# Antibody Fv design against a carp CARD domain-containing protein

The starting antibody Fv covered a largely helical patch on a CARD domain-containing protein from common carp (Cyprinus carpio), where aromatic and leucine side chains lay among charged ones. All structures and binding effects here were computed, and none is an experimental finding.

Target: MASTQQSAQEFLGNGHNLLTGSHLNCDPVIEALNQCKFFKTEDLNSIESADITQDKIKIILDLVISKGEEACYKFLKILDKKR

Starting Fv: VH: QVQLQQSGAELVKPGASVKLSCKASGYAQNSLFSYWVKQRPGQGLEWIGEILIVSGRTNFNEKFKSKATLTVDKSSSTAYMQLSSLTSEDSAVYYCTRNYDYEYWGQGTLVTVSA VL: DIQMTQSPASLSVSVGETVTITCRASENINNELAWYQQKQGKSPQLLVYAASNLADGVPSRFSGSGSGTQYSLKINSLQSEDFGSYYCQHEYGRLSTFGGGTKLEIK

Here is the predicted structure of the unmutated complex.
Amino acid sequence: MASTQQSAQEFLGNGHNLLTGSHLNCDPVIEALNQCKFFKTEDLNSIESADITQDKIKIILDLVISKGEEACYKFLKILDKKR
Amino acid sequence: QVQLQQSGAELVKPGASVKLSCKASGYAQNSLFSYWVKQRPGQGLEWIGEILIVSGRTNFNEKFKSKATLTVDKSSSTAYMQLSSLTSEDSAVYYCTRNYDYEYWGQGTLVTVSA
Amino acid sequence: DIQMTQSPASLSVSVGETVTITCRASENINNELAWYQQKQGKSPQLLVYAASNLADGVPSRFSGSGSGTQYSLKINSLQSEDFGSYYCQHEYGRLSTFGGGTKLEIK
């Protein structure tokens, strides 16, 4: 069975709007990422500066994507376990 | 209700290959990763590797990199593991696992390698 | 790979006793550690995730603790259904490793 491989970074970028709208509760995800020391303090401040959940999710995804493929992969593993 | 259904037992000869399957149903279909675990009779658990379902990207325990190949069919929610160049050391029960709100384990597939 | 050293390998105990099983990681795993119970002939079941969080449905007599490289599973007032094998697992980074296991037997 052949499959077309896409990176974790590409998956998050392509699904960005869908992920922001559907099934994420920001607070448990942020807490889990903080427990694993995924975000620095300044990252957390950026996330908490947003007033609505959709803006928080967008900031989280943009930060994760900007951190590169390894960060995106780890984010997906954490998301799988903390939903 | 069974969330991960694995294929039946295999009796094979040394040097052959086998392909094991693991079909997800219910909430287990929503997981992002599928994992595989080996357990020889009377022995402990060994992590084989993982596959990111959306991309097919894999990571393996170094011990299994040349032994196991992981694939997934997204349309049927079925993960596969092929074991190659079988020896008696490959005789074991093989489990598949997934996560979504809860950790799911298949019932295990017994592989017996006998000359 | 990160190695997990689990001890003891086996333990013979009576109902009502308190048991502690330990796992040591070869490097810091930042609490990314799970504990599993496996009864004879059955698939493993999750007991504890993220070092100290009980999985749903797990009795409160089970507890996980530790940080860094040292982790423990404690079973208070052991019941007859608690006999079986126990495994720790790290999930730090992209790789995972199980401990060698602890067989818990009736004395």

Numbering is sequential along each chain. Binder residues are marked heavy or light, and all others belong to the target.

## 1. Heavy Leu52→Lys

Heavy Leu52→Lys was predicted to diminish binding relative to the starting design. In CDR-H2, the leucine had rested against Tyr73 and Leu76, a nonpolar surface that probably accommodates a charge poorly. The variant could not be placed reliably on the target.

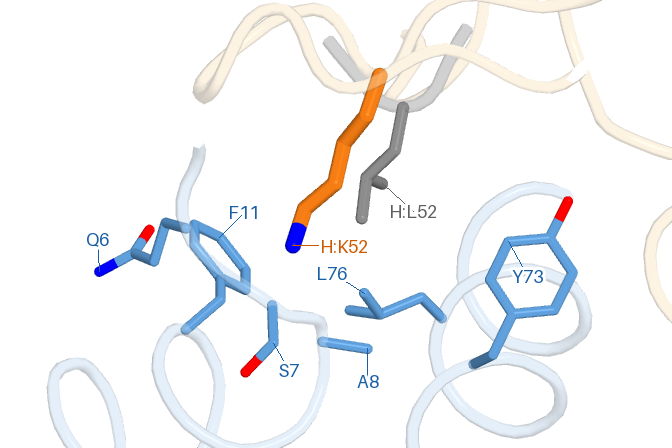
Heavy Leu52→Lys near Phe11, Tyr73 and Leu76, with the old side chain gray, the new one orange and target residues blue. Throughout, dashed lines are the polar contacts of just the one model drawn; some don't hold up in repeat predictions, and the text doesn't count them.

## 2. Heavy Phe33→His/Arg57→His

With heavy Phe33→His/Arg57→His, predicted binding fell sharply. Heavy Phe33 in CDR-H1 had lain against Tyr73, Leu76, Lys77 and Asp80, while heavy Arg57 had touched Tyr73 and formed a salt bridge with Glu70. No dependable pose emerged. A smaller, more polar ring may fill the phenylalanine's place badly, but neither mutation was tested alone.

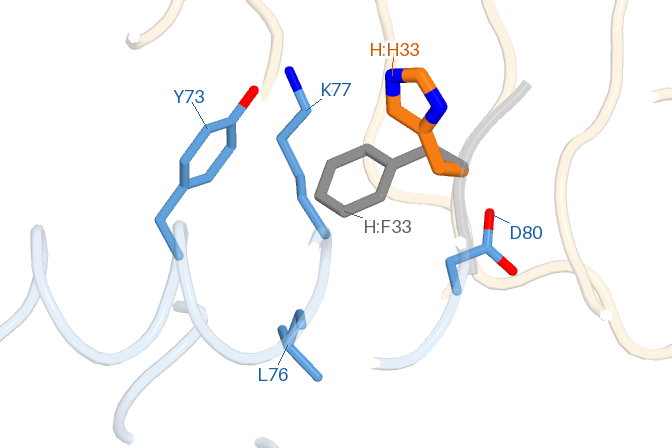
Heavy Phe33→His with Tyr73, Leu76, Lys77 and Asp80.

## 3. Heavy Leu32→Ile/Ser55→Tyr/Arg57→Lys/Tyr100→Asn

Heavy Leu32→Ile/Ser55→Tyr/Arg57→Lys/Tyr100→Asn left predicted binding about the same. In a shifted pose, heavy Ile32 kept the leucine's contacts with Leu76 and Asp80. Heavy Tyr55 reached Ser7, Glu10 and Phe11, but heavy Lys57 lost the Glu70 salt bridge, so gains and losses may have cancelled. Heavy position 100 only grazed Asp80 either way.

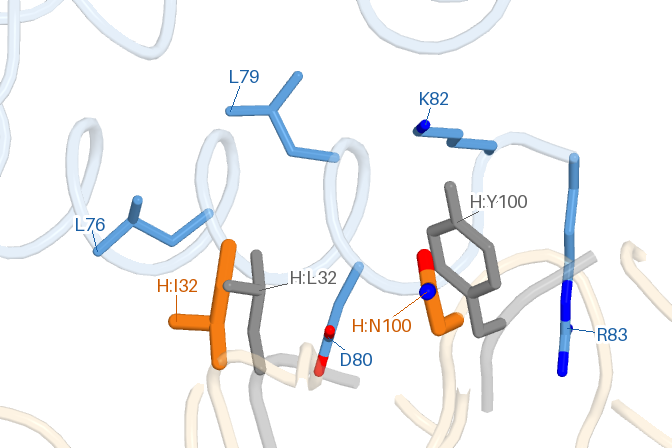
Heavy Leu32→Ile/Tyr100→Asn with Leu76, Leu79 and Asp80.

## 4. Heavy Leu52→Met and light Glu32→Leu

Predicted binding was essentially unchanged by heavy Leu52→Met and light Glu32→Leu. The methionine retained Tyr73 and Leu76 and added Ala8, consistent with a nonpolar side chain suiting this site. In CDR-L1, light Leu32 settled against Cys36 and light Asn30 engaged Gln35, without evident benefit.

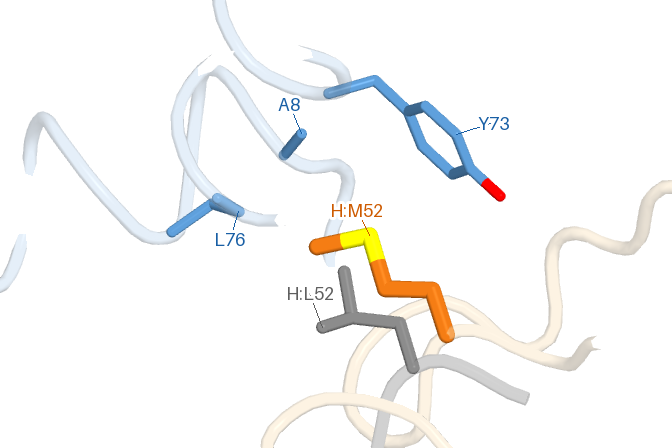
Heavy Leu52→Met with Ala8, Tyr73 and Leu76.

## 5. Heavy Ser55→Ala/Arg57→Leu

Heavy Ser55→Ala/Arg57→Leu was predicted to boost binding, and this variant became the current lead. Where the serine had only brushed the target, heavy Ala55 sat against Gln6 and made a backbone-to-backbone hydrogen bond with it. Heavy Leu57 gave up the Glu70 salt bridge and lay against Gln5 and Tyr73.

The pose also moved, bringing heavy Tyr35 into a hydrogen bond with Lys77 and light Arg94 into a salt bridge with Glu69. A closer fit to the target's N-terminal loop may have helped, though the two mutations' shares are unknown.

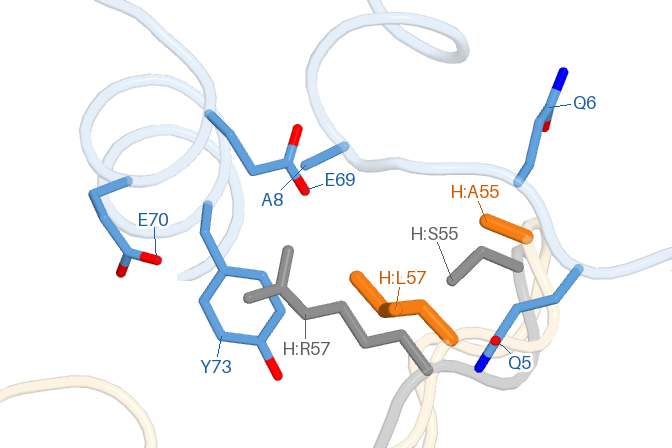
Heavy Ser55→Ala/Arg57→Leu with Gln5, Gln6, Glu70 and Tyr73.

## 6. Heavy Tyr100→Pro

Heavy Tyr100→Pro made little difference to predicted binding. In the current lead, this CDR-H3 tyrosine hydrogen-bonded to Lys74 and contacted Lys77, Asp80 and Lys81, whereas proline scarcely reached Asp80. The contacts do not explain why that loss was tolerated.

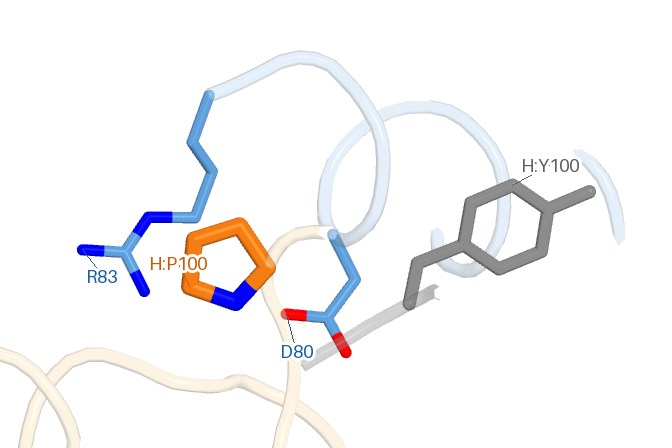
Heavy Tyr100→Pro near Asp80 and Arg83, with the old binder overlaid on the new pose.

## 7. Heavy Leu32→Ile/Tyr35→Thr/Leu57→Phe/Asn99→Tyr

Heavy Leu32→Ile/Tyr35→Thr/Leu57→Phe/Asn99→Tyr was predicted to diminish binding greatly, and its pose was uncertain. Heavy Leu32 had nestled among Leu18, Leu76, Leu79 and Asp80. Threonine was probably too short to keep heavy Tyr35's bond to Lys77, and the new rings at heavy 57 and 99 may have crowded the areas around Tyr73 and Asp80. No single mutation could be blamed.

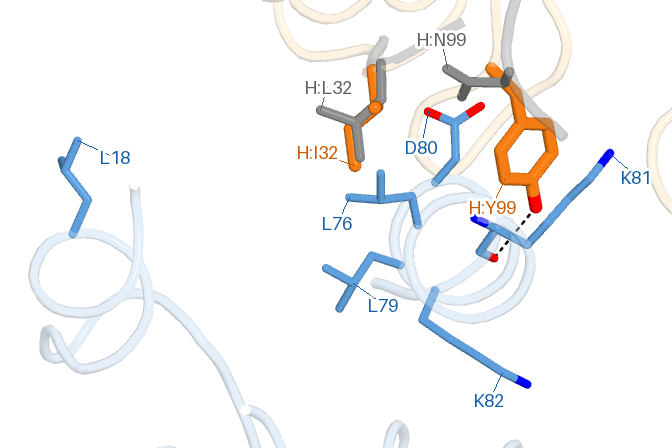
Heavy Leu32→Ile/Asn99→Tyr with Leu18, Leu76, Leu79, Asp80 and Lys82.

## 8. Heavy Tyr100→Pro/Asp101→Pro and light Asn30→His/Glu91→Asp

Together, heavy Tyr100→Pro/Asp101→Pro and light Asn30→His/Glu91→Asp were predicted to boost binding, and all four were carried into the current lead. Heavy Pro100 lay against Asp80 and Lys81 and bonded backbone to backbone with Lys82, which heavy Pro101 also touched. In CDR-L3, light Asp91 formed salt bridges with Lys77 and Lys81, where the glutamate had hardly met the target. Light position 30 stayed peripheral.

Heavy Tyr35 switched its hydrogen bond from Lys77 to Asp80. A stiffer loop and a well-placed acid plausibly suited this lysine-rich stretch. Heavy Pro100 had been neutral alone, so the gain apparently needed at least one other mutation.

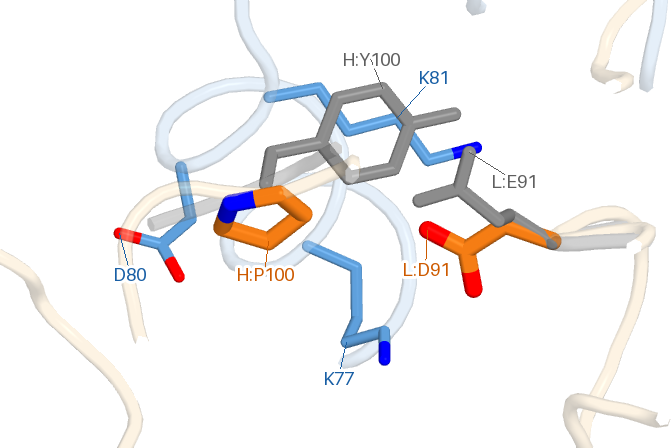
Heavy Tyr100→Pro and light Glu91→Asp with Lys77, Asp80 and Lys81, the old binder overlaid on the new pose.

## 9. Heavy Leu57→Phe

Heavy Leu57→Phe was predicted to diminish binding. Leucine had touched Gln5, Ser7, Ala8 and Tyr73, but phenylalanine kept only Tyr73, and heavy Gly56 lost its backbone hydrogen bond to Gln5. The rigid ring probably fitted less well beside the N-terminal loop, despite a new salt bridge between light Arg94 and Glu70.

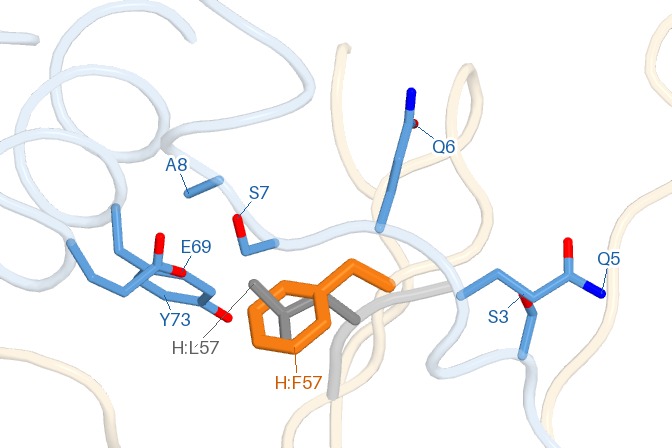
Heavy Leu57→Phe with Gln5, Ser7, Ala8 and Tyr73.

## 10. Light Tyr92→His

After light Tyr92→His, predicted binding held steady. The tyrosine had only skimmed Gln35 and the histidine made no lasting contact, suggesting that this position contributed little.

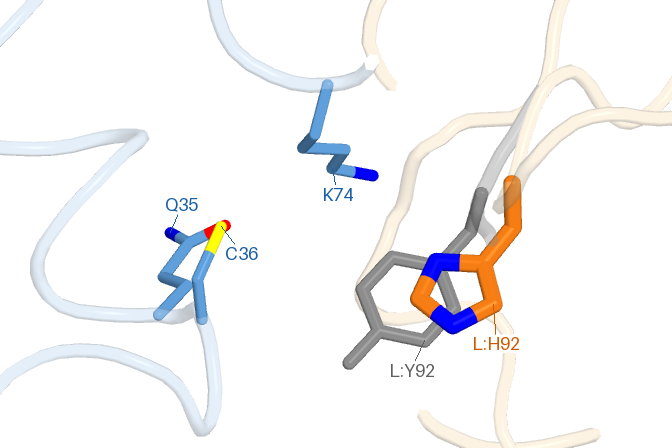
Light Tyr92→His near Gln35, Cys36 and Lys74.

## 11. Heavy Leu32→Met/Val54→Phe and light Asp91→Tyr/Tyr92→Leu

Heavy Leu32→Met/Val54→Phe with light Asp91→Tyr/Tyr92→Leu had no clear effect on predicted binding. Heavy Met32 added Leu76 to the leucine's contacts with Leu79 and Asp80, and heavy Phe54 met Phe11 as valine had. Light Tyr91 still touched Lys81 but lost both salt bridges, while light Leu92 stayed off the target. Added packing may have offset the lost charge pairs.

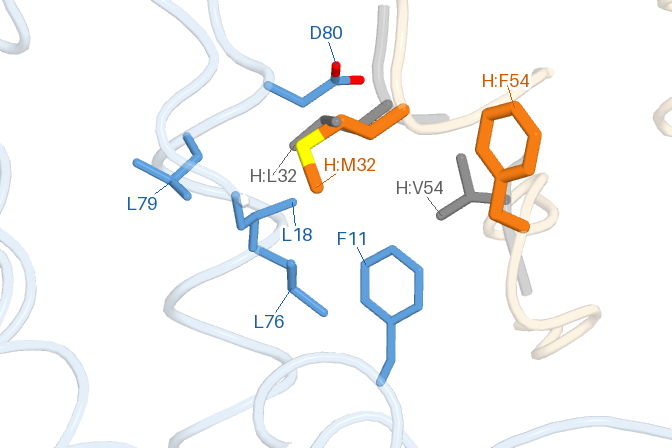
Heavy Leu32→Met/Val54→Phe with Phe11, Leu76, Leu79 and Asp80.

## 12. Heavy Gly56→Ser

Heavy Gly56→Ser was predicted to leave binding much as it was. The hydrogen bond to Gln5 survived, probably because it used the binder's backbone, which both residues supply.

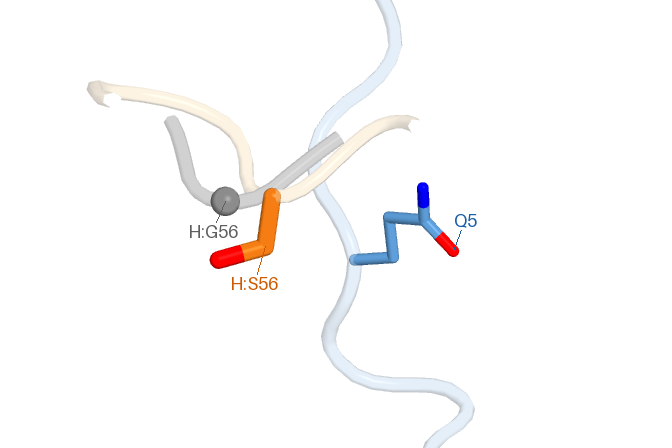
Heavy Gly56→Ser with Gln5.

## 13. Heavy Glu50→Pro

For heavy Glu50→Pro, the prediction was a steep drop in binding. This CDR-H2 glutamate had hydrogen-bonded to Tyr73 and formed a salt bridge with Lys77. Proline, which can do neither and may have distorted the strand, made only glancing contact with Tyr73 in a displaced pose.

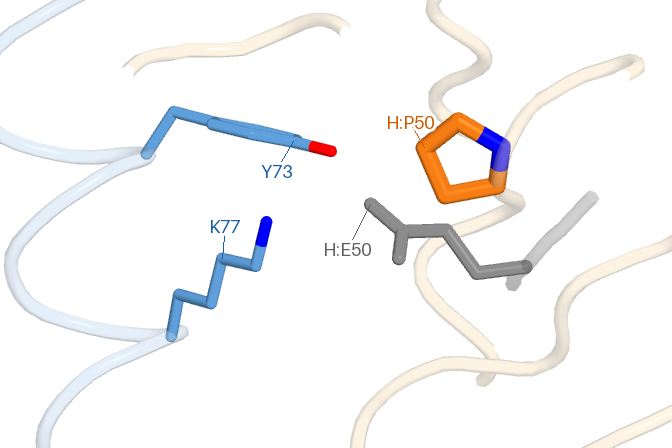
Heavy Glu50→Pro with Tyr73 and Lys77.

## 14. Heavy Val54→Gly

Heavy Val54→Gly was predicted to boost binding and joined the current lead. Glycine largely gave up the valine's contact with Phe11, but heavy Leu52 and Ala55 both came to rest on that ring. Removing the branched side chain may have let the loop settle closer.

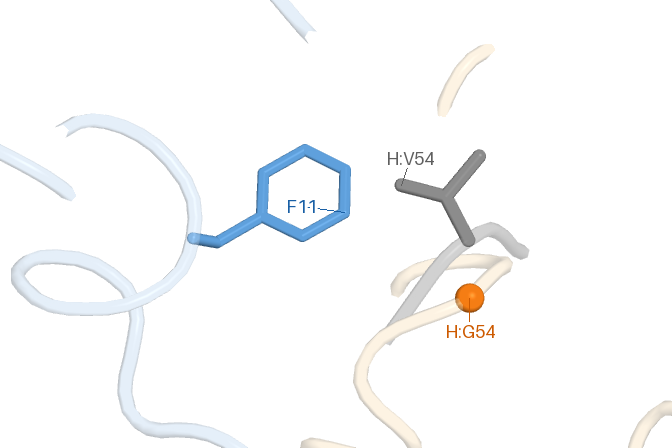
Heavy Val54→Gly with Phe11.

## 15. Heavy Glu50→Gln/Pro100→Gly

Predicted binding stayed level with heavy Glu50→Gln/Pro100→Gly, so neither was kept. Heavy Gln50 hydrogen-bonded to Tyr73 and Lys77, suggesting that polar bonding could replace the salt bridge. Heavy Gly100 lost the proline's packing but bonded to the backbones of Asp80 and Lys82. New salt bridges from light Glu32 to Lys74 and light Asp56 to Lys82 may also have compensated.

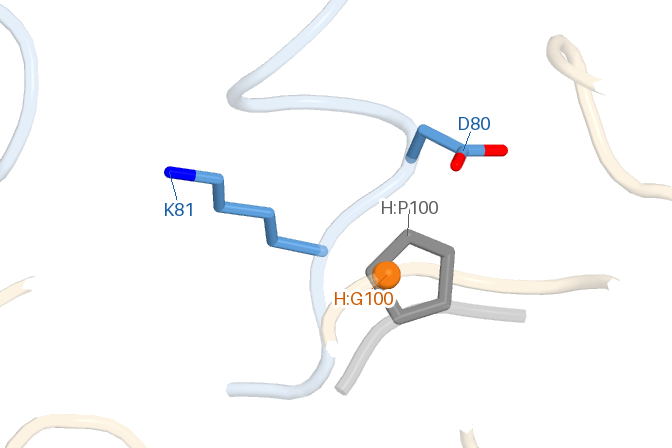
Heavy Pro100→Gly with Asp80 and Lys81.

## Final design

Variant 14 was the best overall, combining heavy Val54→Gly/Ser55→Ala/Arg57→Leu/Tyr100→Pro/Asp101→Pro with light Asn30→His/Glu91→Asp. It was predicted to bind far better than the starting Fv, with moderate confidence in the modelled interface.

Final Fv: VH: QVQLQQSGAELVKPGASVKLSCKASGYAQNSLFSYWVKQRPGQGLEWIGEILIGAGLTNFNEKFKSKATLTVDKSSSTAYMQLSSLTSEDSAVYYCTRNPPYEYWGQGTLVTVSA VL: DIQMTQSPASLSVSVGETVTITCRASENIHNELAWYQQKQGKSPQLLVYAASNLADGVPSRFSGSGSGTQYSLKINSLQSEDFGSYYCQHDYGRLSTFGGGTKLEIK

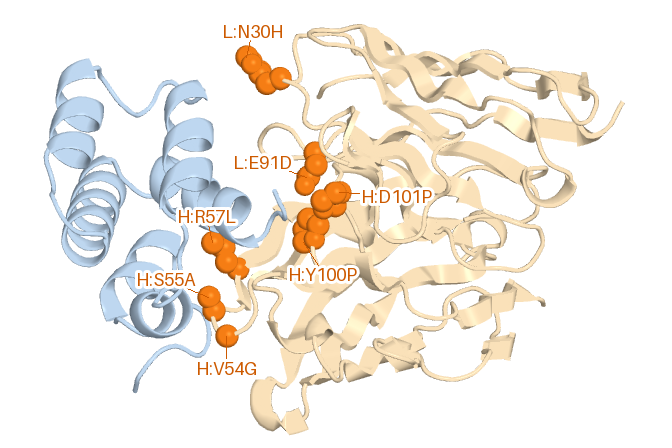
The final complex, with the target pale blue, the binder pale orange and side chains that differ from the start as orange spheres.

## What the target wants from a binder

The predictions favored nonpolar cover over Tyr73, Leu76 and Leu79, supplied by heavy Phe33 and by leucine or methionine at heavy 32 and 52. Beside it, they favored glutamate or glutamine at heavy 50 to bond with Tyr73 and Lys77, and hydrogen bonds from CDR-H1 to Asp80.

Near Gln6 and Phe11, the best modelled fit came from small residues at heavy 54 and 55, with leucine at heavy 57. Along Lys81 to Arg83, it combined prolines at heavy 100 and 101 with acids at light 32 and 91, although none of these was shown to be essential.

The predictions argued against lysine at heavy 52, phenylalanine at heavy 57 and especially proline at heavy 50. Histidines at heavy 33 and 57 were also strongly disfavored as a pair.